Side-chain substitutions in a minibinder against a DUF2267 protein

The target was a DUF2267 domain-containing protein, or possibly one domain of it. Its site combined helices and loops, with a patch of proline and aromatic side chains among arginines and glutamates.

Target sequence: MDDNQFIDLVATRAGTSAEQATALTRATLTTLAERIDGGEARDLADQLPEALRPYAFGPGETAERFGLDVFVERVSGRAEVDVDQARDGVTAVLDVLREALAADAYEQVVAQLPGEFGEVADQSAPYVERTR

Starting sequence of the 94-residue helical binder: SAEALRELIRAIRQEVLKVLEKGQLDVVELLNKIRERDEELIPDPKEAEELWKKVRKAGLEYFAKPGGTIYALEAAILDAVAEFKAKVKAAEAQ

Structure prediction before any mutation:
Amino acid sequence: MDDNQFIDLVATRAGTSAEQATALTRATLTTLAERIDGGEARDLADQLPEALRPYAFGPGETAERFGLDVFVERVSGRAEVDVDQARDGVTAVLDVLREALAADAYEQVVAQLPGEFGEVADQSAPYVERTR
Amino acid sequence: SAEALRELIRAIRQEVLKVLEKGQLDVVELLNKIRERDEELIPDPKEAEELWKKVRKAGLEYFAKPGGTIYALEAAILDAVAEFKAKVKAAEAQ
């Protein structure tokens, strides 16, 4: 699956434009790379279309362990969409990843994620105040 | 090189994590930290300078937007790095 096919599938399944599907894909991968351990993030990056690989390069080897509500909030912030659009985007991206990845690689990623995808959860996402 | 850009992306994301832990965003300080990493990690000084200009532009343009968040700023910077990587890759293929 190439980059354009990946984005087109996300756009269709999330019900968005290609531009927004690109932002949701990038944001979901960026958030996923910090939510899973570094080994799994590298394995994910190796199976991604080339244009998407940079977004799977996480900040370290040890995952941040946060729930679905924080995951969706970070995607919302990174893609600059509301929480409902972010949730739909995350669901669509994971669905396309299931088709794009080897089955064992996909299962390893999903096994690290909260089991309650698509559900509304309470949120206490960090807010960083700007300074000059 | 592809490995240098991977390490730069890791470093950028680490600098963003430091901002999140501090709870305060100083965009100029963040961009200066990223510049240091770019100069350290990208071997070709011309390539490092070209990439820095794109990252700085992305960061400052985002800073000018009302209501921006650290996550959206990070995304803009990563887009600039990813686009630079794609340009270098395309040039090498020809």

All structures and binding outcomes here were predicted by computation, and none was measured in an experiment.

At the start, binder helix 1 lay against target Pro54 and the loop carrying Phe57, Gly58 and Pro59. Binder helix 4 ran from target Arg74, Arg78 and Glu80, past Arg26 and Tyr55, to Glu50. Each candidate was made from, and compared with, the best design so far, called the parent sequence.

1. When Asp26 to Gln was tested in a binder loop, the candidate was predicted to come out far behind the parent sequence. The aspartate had made no lasting contact with the target, and the candidate could not be placed reliably. Contacts did not explain the loss, although aspartates often stabilize turns, and this one may have supported the binder's fold. Asp26 was kept.

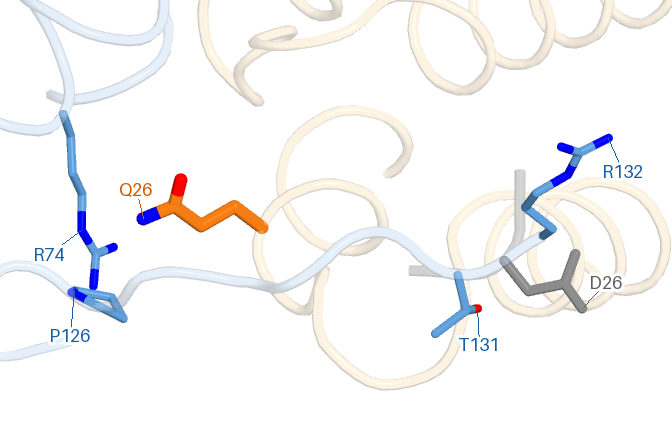
Binder Asp26 to Gln, overlaid on the parent's pose, with the old side chain gray, the new one orange, and target Arg74, Pro126, Thr131 and Arg132 blue. Here and below, any dashes link polar atoms that lie close in one sampled model; the description keeps to bonds found in a majority of the models.

2. With Ala72 to Glu and Lys89 to Glu together in binder helix 4, affinity was estimated to be far lower than the parent's. Ala72 had rested against target Glu80, and Lys89 had formed a salt bridge with target Glu50. Each new glutamate now faced a negative charge, and a new bridge from binder Lys85 to target Glu50 did not compensate. Repulsion was the likely cause, but neither substitution could be blamed individually. Both were dropped.

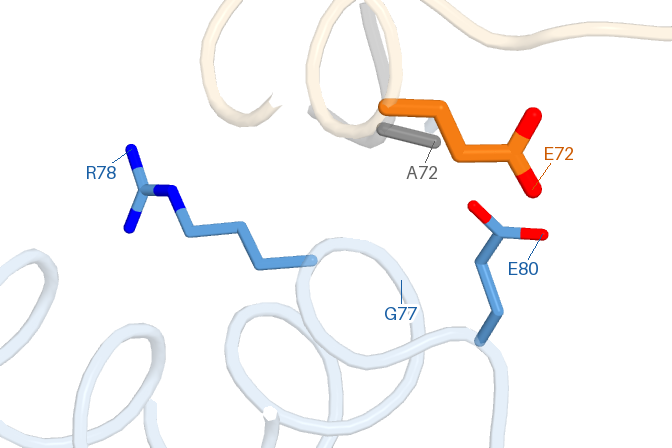
Binder Ala72 to Glu, with target Gly77, Arg78 and Glu80.

3. Changing Arg10 to Asn in helix 1 was expected to leave a much weaker binder. The arginine, though close to the like-charged target Arg42, had touched Pro59 and paired with Glu61 on the target. With asparagine, no dependable binding arrangement emerged. A short, neutral side chain may have lacked the reach and charge for that surface, and asparagine also suits helices poorly. Arg10 stayed.

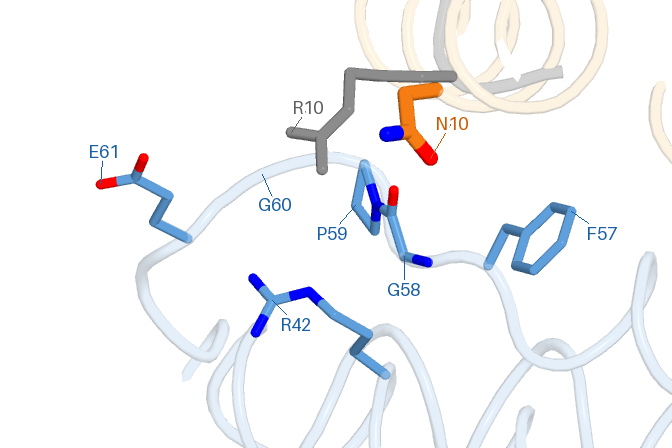
Binder Arg10 to Asn, with target Arg42, Phe57, Pro59 and Glu61.

4. Val27 to Tyr, in binder helix 2, came out far behind the parent sequence in the prediction. The valine had no persistent target contact, and the candidate's position on the target was uncertain, so the interface offered no explanation. The bulky ring possibly disturbed the binder's own packing. The substitution was discarded.

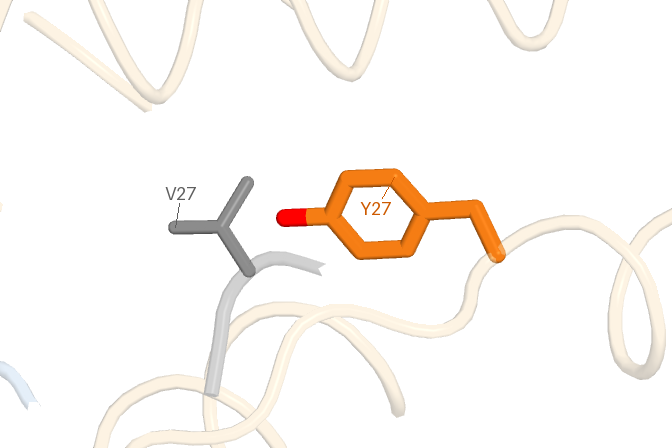
Binder Val27 to Tyr, overlaid on the parent's pose, with no target residue near enough to draw.

5. For Arg6 to Tyr in binder helix 1, the estimated affinity was higher than the parent's. The arginine had touched only target Phe57, whereas the tyrosine lay against Arg53, Pro54 and Phe57. Aromatic rings pack well on proline and on the flat end of arginine, which plausibly helped here. Elsewhere, binder Lys85 gained a salt bridge to target Glu50, binder Ile9 left target Phe57, and binder Arg10 left target Pro59 and Glu61, suggesting that its salt bridge was dispensable in this setting. This candidate became the parent sequence.

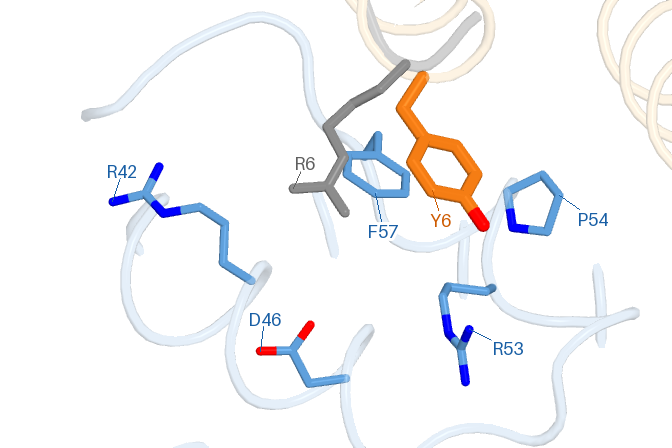
Binder Arg6 to Tyr, with target Arg53, Pro54 and Phe57.

6. Changing the new Tyr6 to Ile was predicted to leave an about equally good binder. Isoleucine kept the contact with target Phe57 but gave up Arg53 and Pro54. The ring's wider reach therefore seemed unnecessary, and the previous gain more likely came from replacing a positive side chain with an uncharged, largely hydrophobic one near target Phe57 and Arg53. Tyr6 was retained.

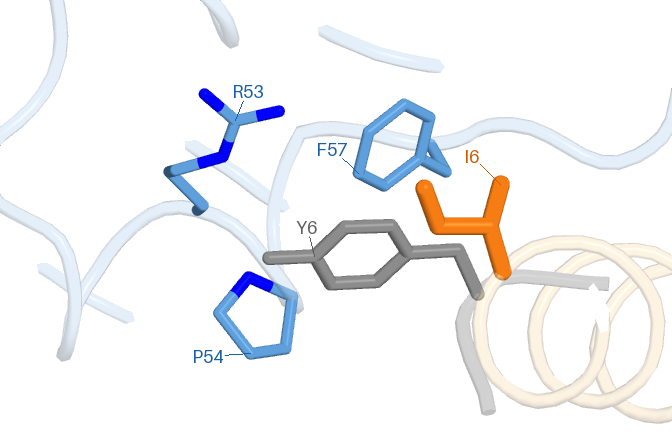
Binder Tyr6 to Ile, with target Arg53, Pro54 and Phe57.

7. Tested together, Tyr71 to Phe and Leu78 to Gly in binder helix 4 were computed to fall far behind the parent sequence. Phe71 still lay against target Arg74, Gly77 and Arg78 but lacked the hydrogen bond to Arg74. Binder Leu78 had only grazed target Thr30 and Tyr55, and glycine made no lasting contact. Binder Arg13 also lost its bonds to target Glu34 and the Thr30 backbone, and binder Tyr6 left target Arg53. Glycine may have loosened the helical bundle, though this pair alone could not separate the two effects. Neither substitution was kept.

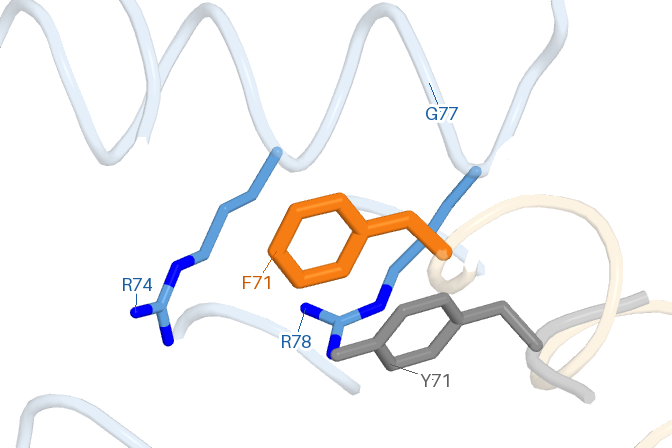
Binder Tyr71 to Phe, with target Arg74, Gly77 and Arg78.

8. The affinity of the Gln14 to Tyr candidate, altered in binder helix 1, was estimated to be close to the parent's. Glutamine had rested on target Pro59 and hydrogen-bonded to its backbone, while tyrosine only brushed it. Those contacts apparently contributed little, and the parent sequence stood.

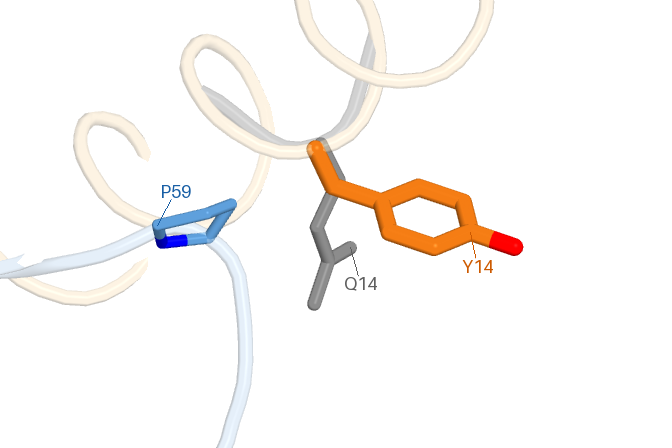
Binder Gln14 to Tyr, with target Pro59.

9. Shortening Ile9 to Val in binder helix 1 left predicted binding about the same. Isoleucine had touched target Pro54, valine touched target Phe57 instead, and binder Arg10 regained its salt bridge with target Glu61. Either branched hydrophobic residue seemed to suit this nonpolar patch. Ile9 remained.

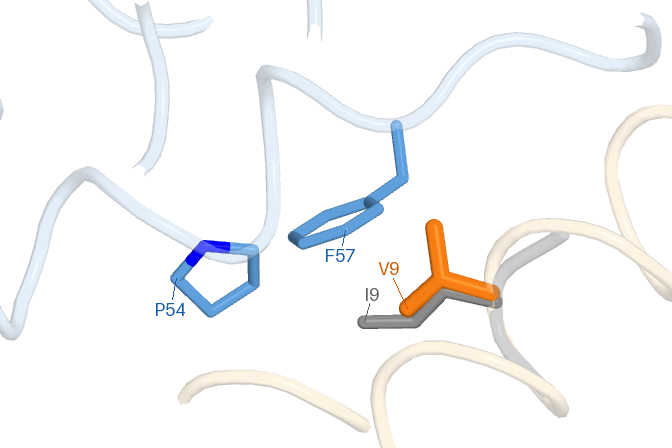
Binder Ile9 to Val, with target Pro54 and Phe57.

10. Tyr62 to Gly, in binder helix 3, was modelled as roughly level with the parent sequence. The tyrosine had donated a hydrogen bond to target Glu80, and glycine offered nothing in its place. Since the whole side chain could go without clear cost, that bond was probably worth little. The substitution was not carried forward.

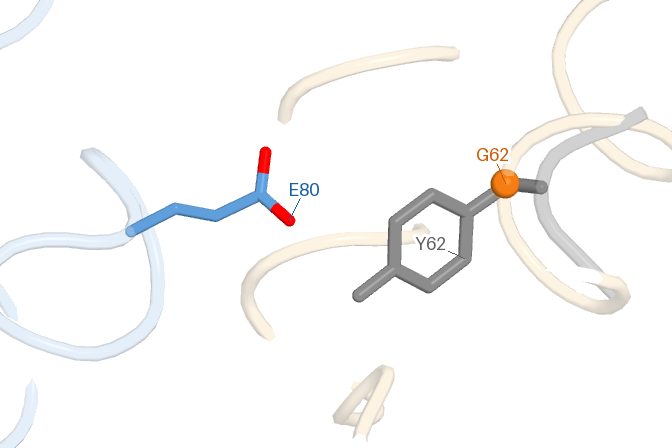
Binder Tyr62 to Gly, with target Glu80.

11. With Leu20 to Arg in binder helix 1, the computed affinity rose above the parent's. Leucine had made no stable target contact, but the longer arginine formed salt bridges with target Glu34 and Glu64. It also approached the positive target Arg74 and Arg78, and binder Glu74 now sat near target Glu34. The new attractions apparently outweighed these repulsions, and the candidate became the parent sequence.

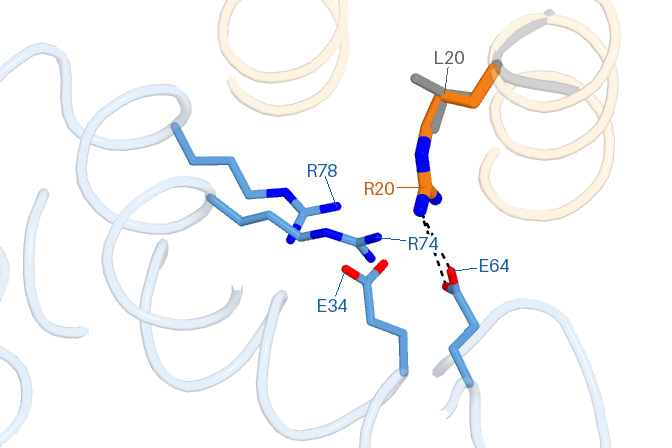
Binder Leu20 to Arg, with target Glu34, Glu64, Arg74 and Arg78.

12. Changing Ala75 to Ser in helix 4 was expected to give a comparably good binder. Both small side chains fitted against target Arg78, and serine added a hydrogen bond to its backbone. A hydroxyl must give up water to make such a bond, which may have cancelled the benefit. Ala75 was kept.

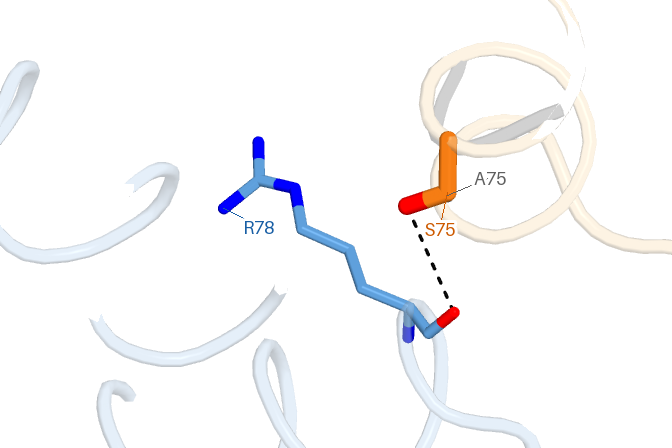
Binder Ala75 to Ser, with target Arg78.

13. Tyr62 to Arg in binder helix 3, together with Lys85 to Leu in helix 4, was predicted to come out ahead of the parent sequence. Tyr62 had no steady target contact in this parent, whereas Arg62 lay against target Glu80 and formed a salt bridge, as binder Lys65 lost its own bridge to that residue. Leu85 traded the lysine's bridge to target Glu50 for nonpolar contact with target Pro54, and binder Lys89 came near the like-charged target Arg53. The charge pairing, the hydrophobic packing or both could have produced the gain. Both substitutions entered the parent sequence.

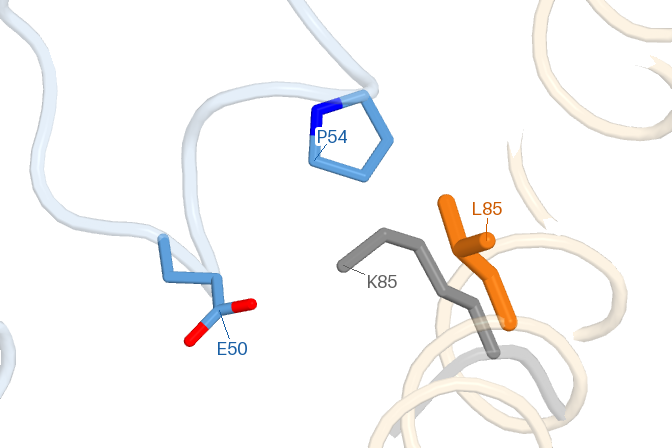
Binder Lys85 to Leu, with target Glu50 and Pro54.

14. For Asp79 to Asn in binder helix 4, affinity was estimated to be near the parent's. Aspartate had made a salt bridge with target Arg26 and a hydrogen bond with target Tyr55. Asparagine hydrogen-bonded to both, suggesting that a neutral polar group could serve in place of the charge. Asp79 stayed.

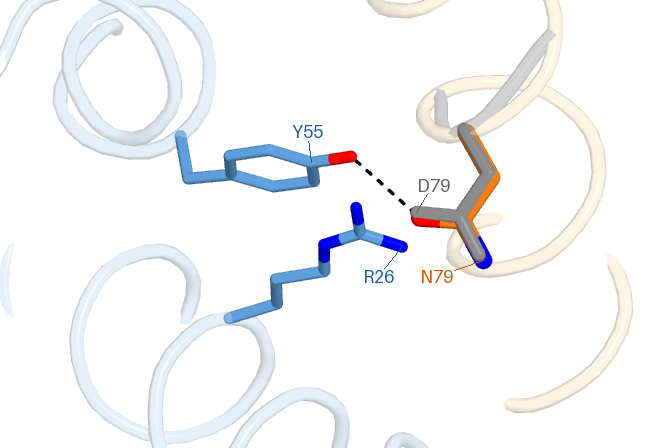
Binder Asp79 to Asn, with target Arg26 and Tyr55.

15. Changing binder Tyr71 to Phe, this time alone, left modelled binding essentially unchanged. The ring still covered target Arg74, Gly77 and Arg78, and only the hydrogen bond to Arg74 disappeared. This pointed to Leu78 to Gly as the likely source of the loss in candidate 7, although the parent sequence had changed in between. Tyr71 was retained.

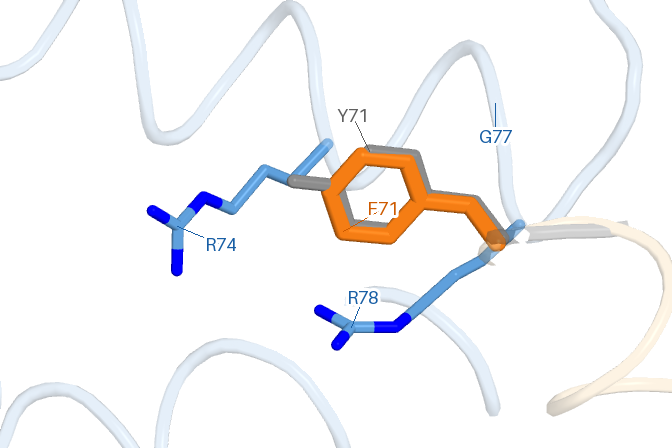
Binder Tyr71 to Phe, beside target Arg74, Gly77 and Arg78.

16. When binder Tyr71 to Leu was tested, it too was predicted to finish about level with the parent sequence. Leucine lost the hydrogen bond but met the same target residues, Arg74, Gly77 and Arg78. Nonpolar bulk against the glycine and the arginine stems seemed sufficient, with or without a ring. The parent sequence was unchanged.

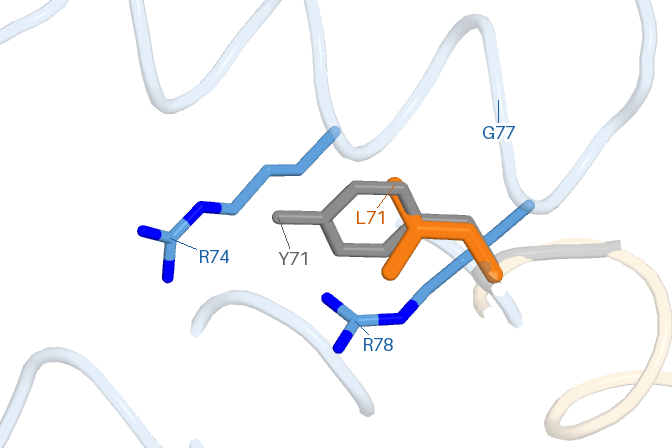
Binder Tyr71 to Leu, with target Arg74, Gly77 and Arg78.

17. The candidate with binder Asp79 to Glu had an estimated affinity similar to the parent's. The longer acid kept the salt bridge with target Arg26 but lost the close packing there and the hydrogen bond to target Tyr55. A polar link to Arg26 was the feature shared by aspartate, asparagine and glutamate, and its exact form appeared unimportant. Asp79 again remained.

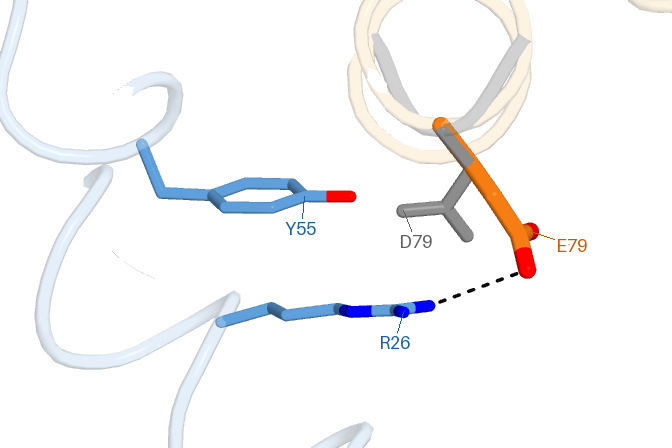
Binder Asp79 to Glu, with target Arg26 and Tyr55.

18. Changing Gln14 to Ile in helix 1 was computed to leave the binder about as good as before. Isoleucine touched target Pro59 without the backbone hydrogen bond, and binder Asp79 no longer packed against target Arg26. As with tyrosine at position 14, the hydrogen bond seemed expendable. Gln14 was kept.

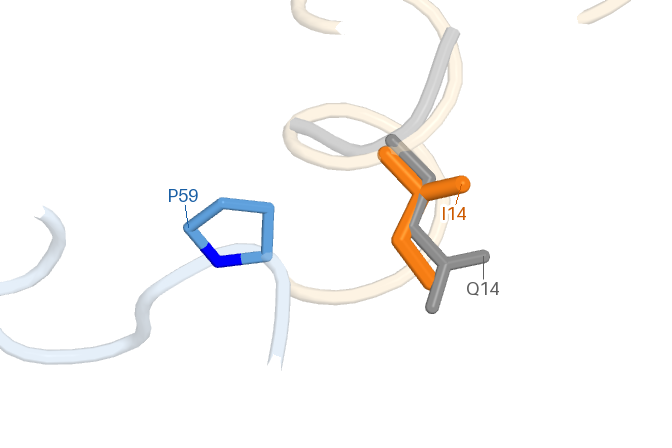
Binder Gln14 to Ile, with target Pro59.

The best design overall was candidate 13, which carried Arg6 to Tyr, Leu20 to Arg, Tyr62 to Arg and Lys85 to Leu. It ranked far above the starting sequence in predicted binding, and its interface was modelled with confidence.

Final sequence: SAEALYELIRAIRQEVLKVREKGQLDVVELLNKIRERDEELIPDPKEAEELWKKVRKAGLERFAKPGGTIYALEAAILDAVAEFLAKVKAAEAQ

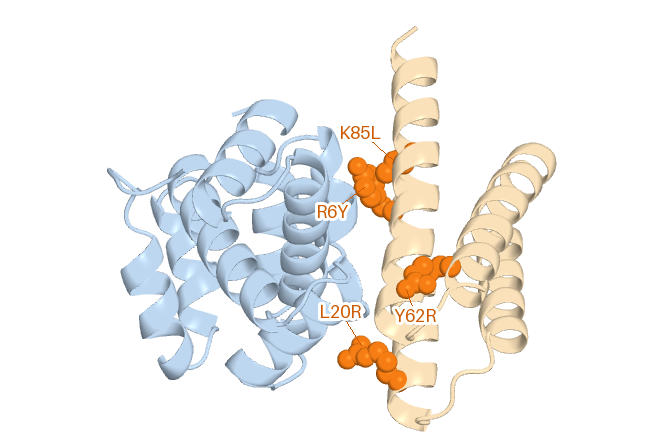
The whole final complex, with the target pale blue, the binder pale orange, and the side chains that differ from the start as orange spheres.

Against this target, the predictions favored uncharged, largely hydrophobic side chains over Pro54 and Phe57: tyrosine or isoleucine at binder position 6, and isoleucine or valine at 9. They also favored positive residues facing the target's glutamates, with binder Arg13 at Glu34, binder Arg20 at Glu34 and Glu64, and binder Lys89 at Glu50, although only position 20 was tested alone. Binder Arg62, at target Glu80, and binder Leu85, at target Pro54, fitted these two themes but were supported only as a pair.

Other binder positions allowed more choice. Position 71 accepted tyrosine, phenylalanine or leucine, 75 a small residue, and 79 an acid or amide that reached target Arg26, while 14 tolerated quite different side chains. Individual hydrogen bonds at these positions made little predicted difference.

The predictions disfavored placing glutamates opposite target Glu50 and Glu80 together, and replacing binder Arg10 with asparagine. They also disfavored the substitutions tried at binder Asp26, Val27 and probably Leu78, residues that had little or no target contact but may have held the binding helices in place.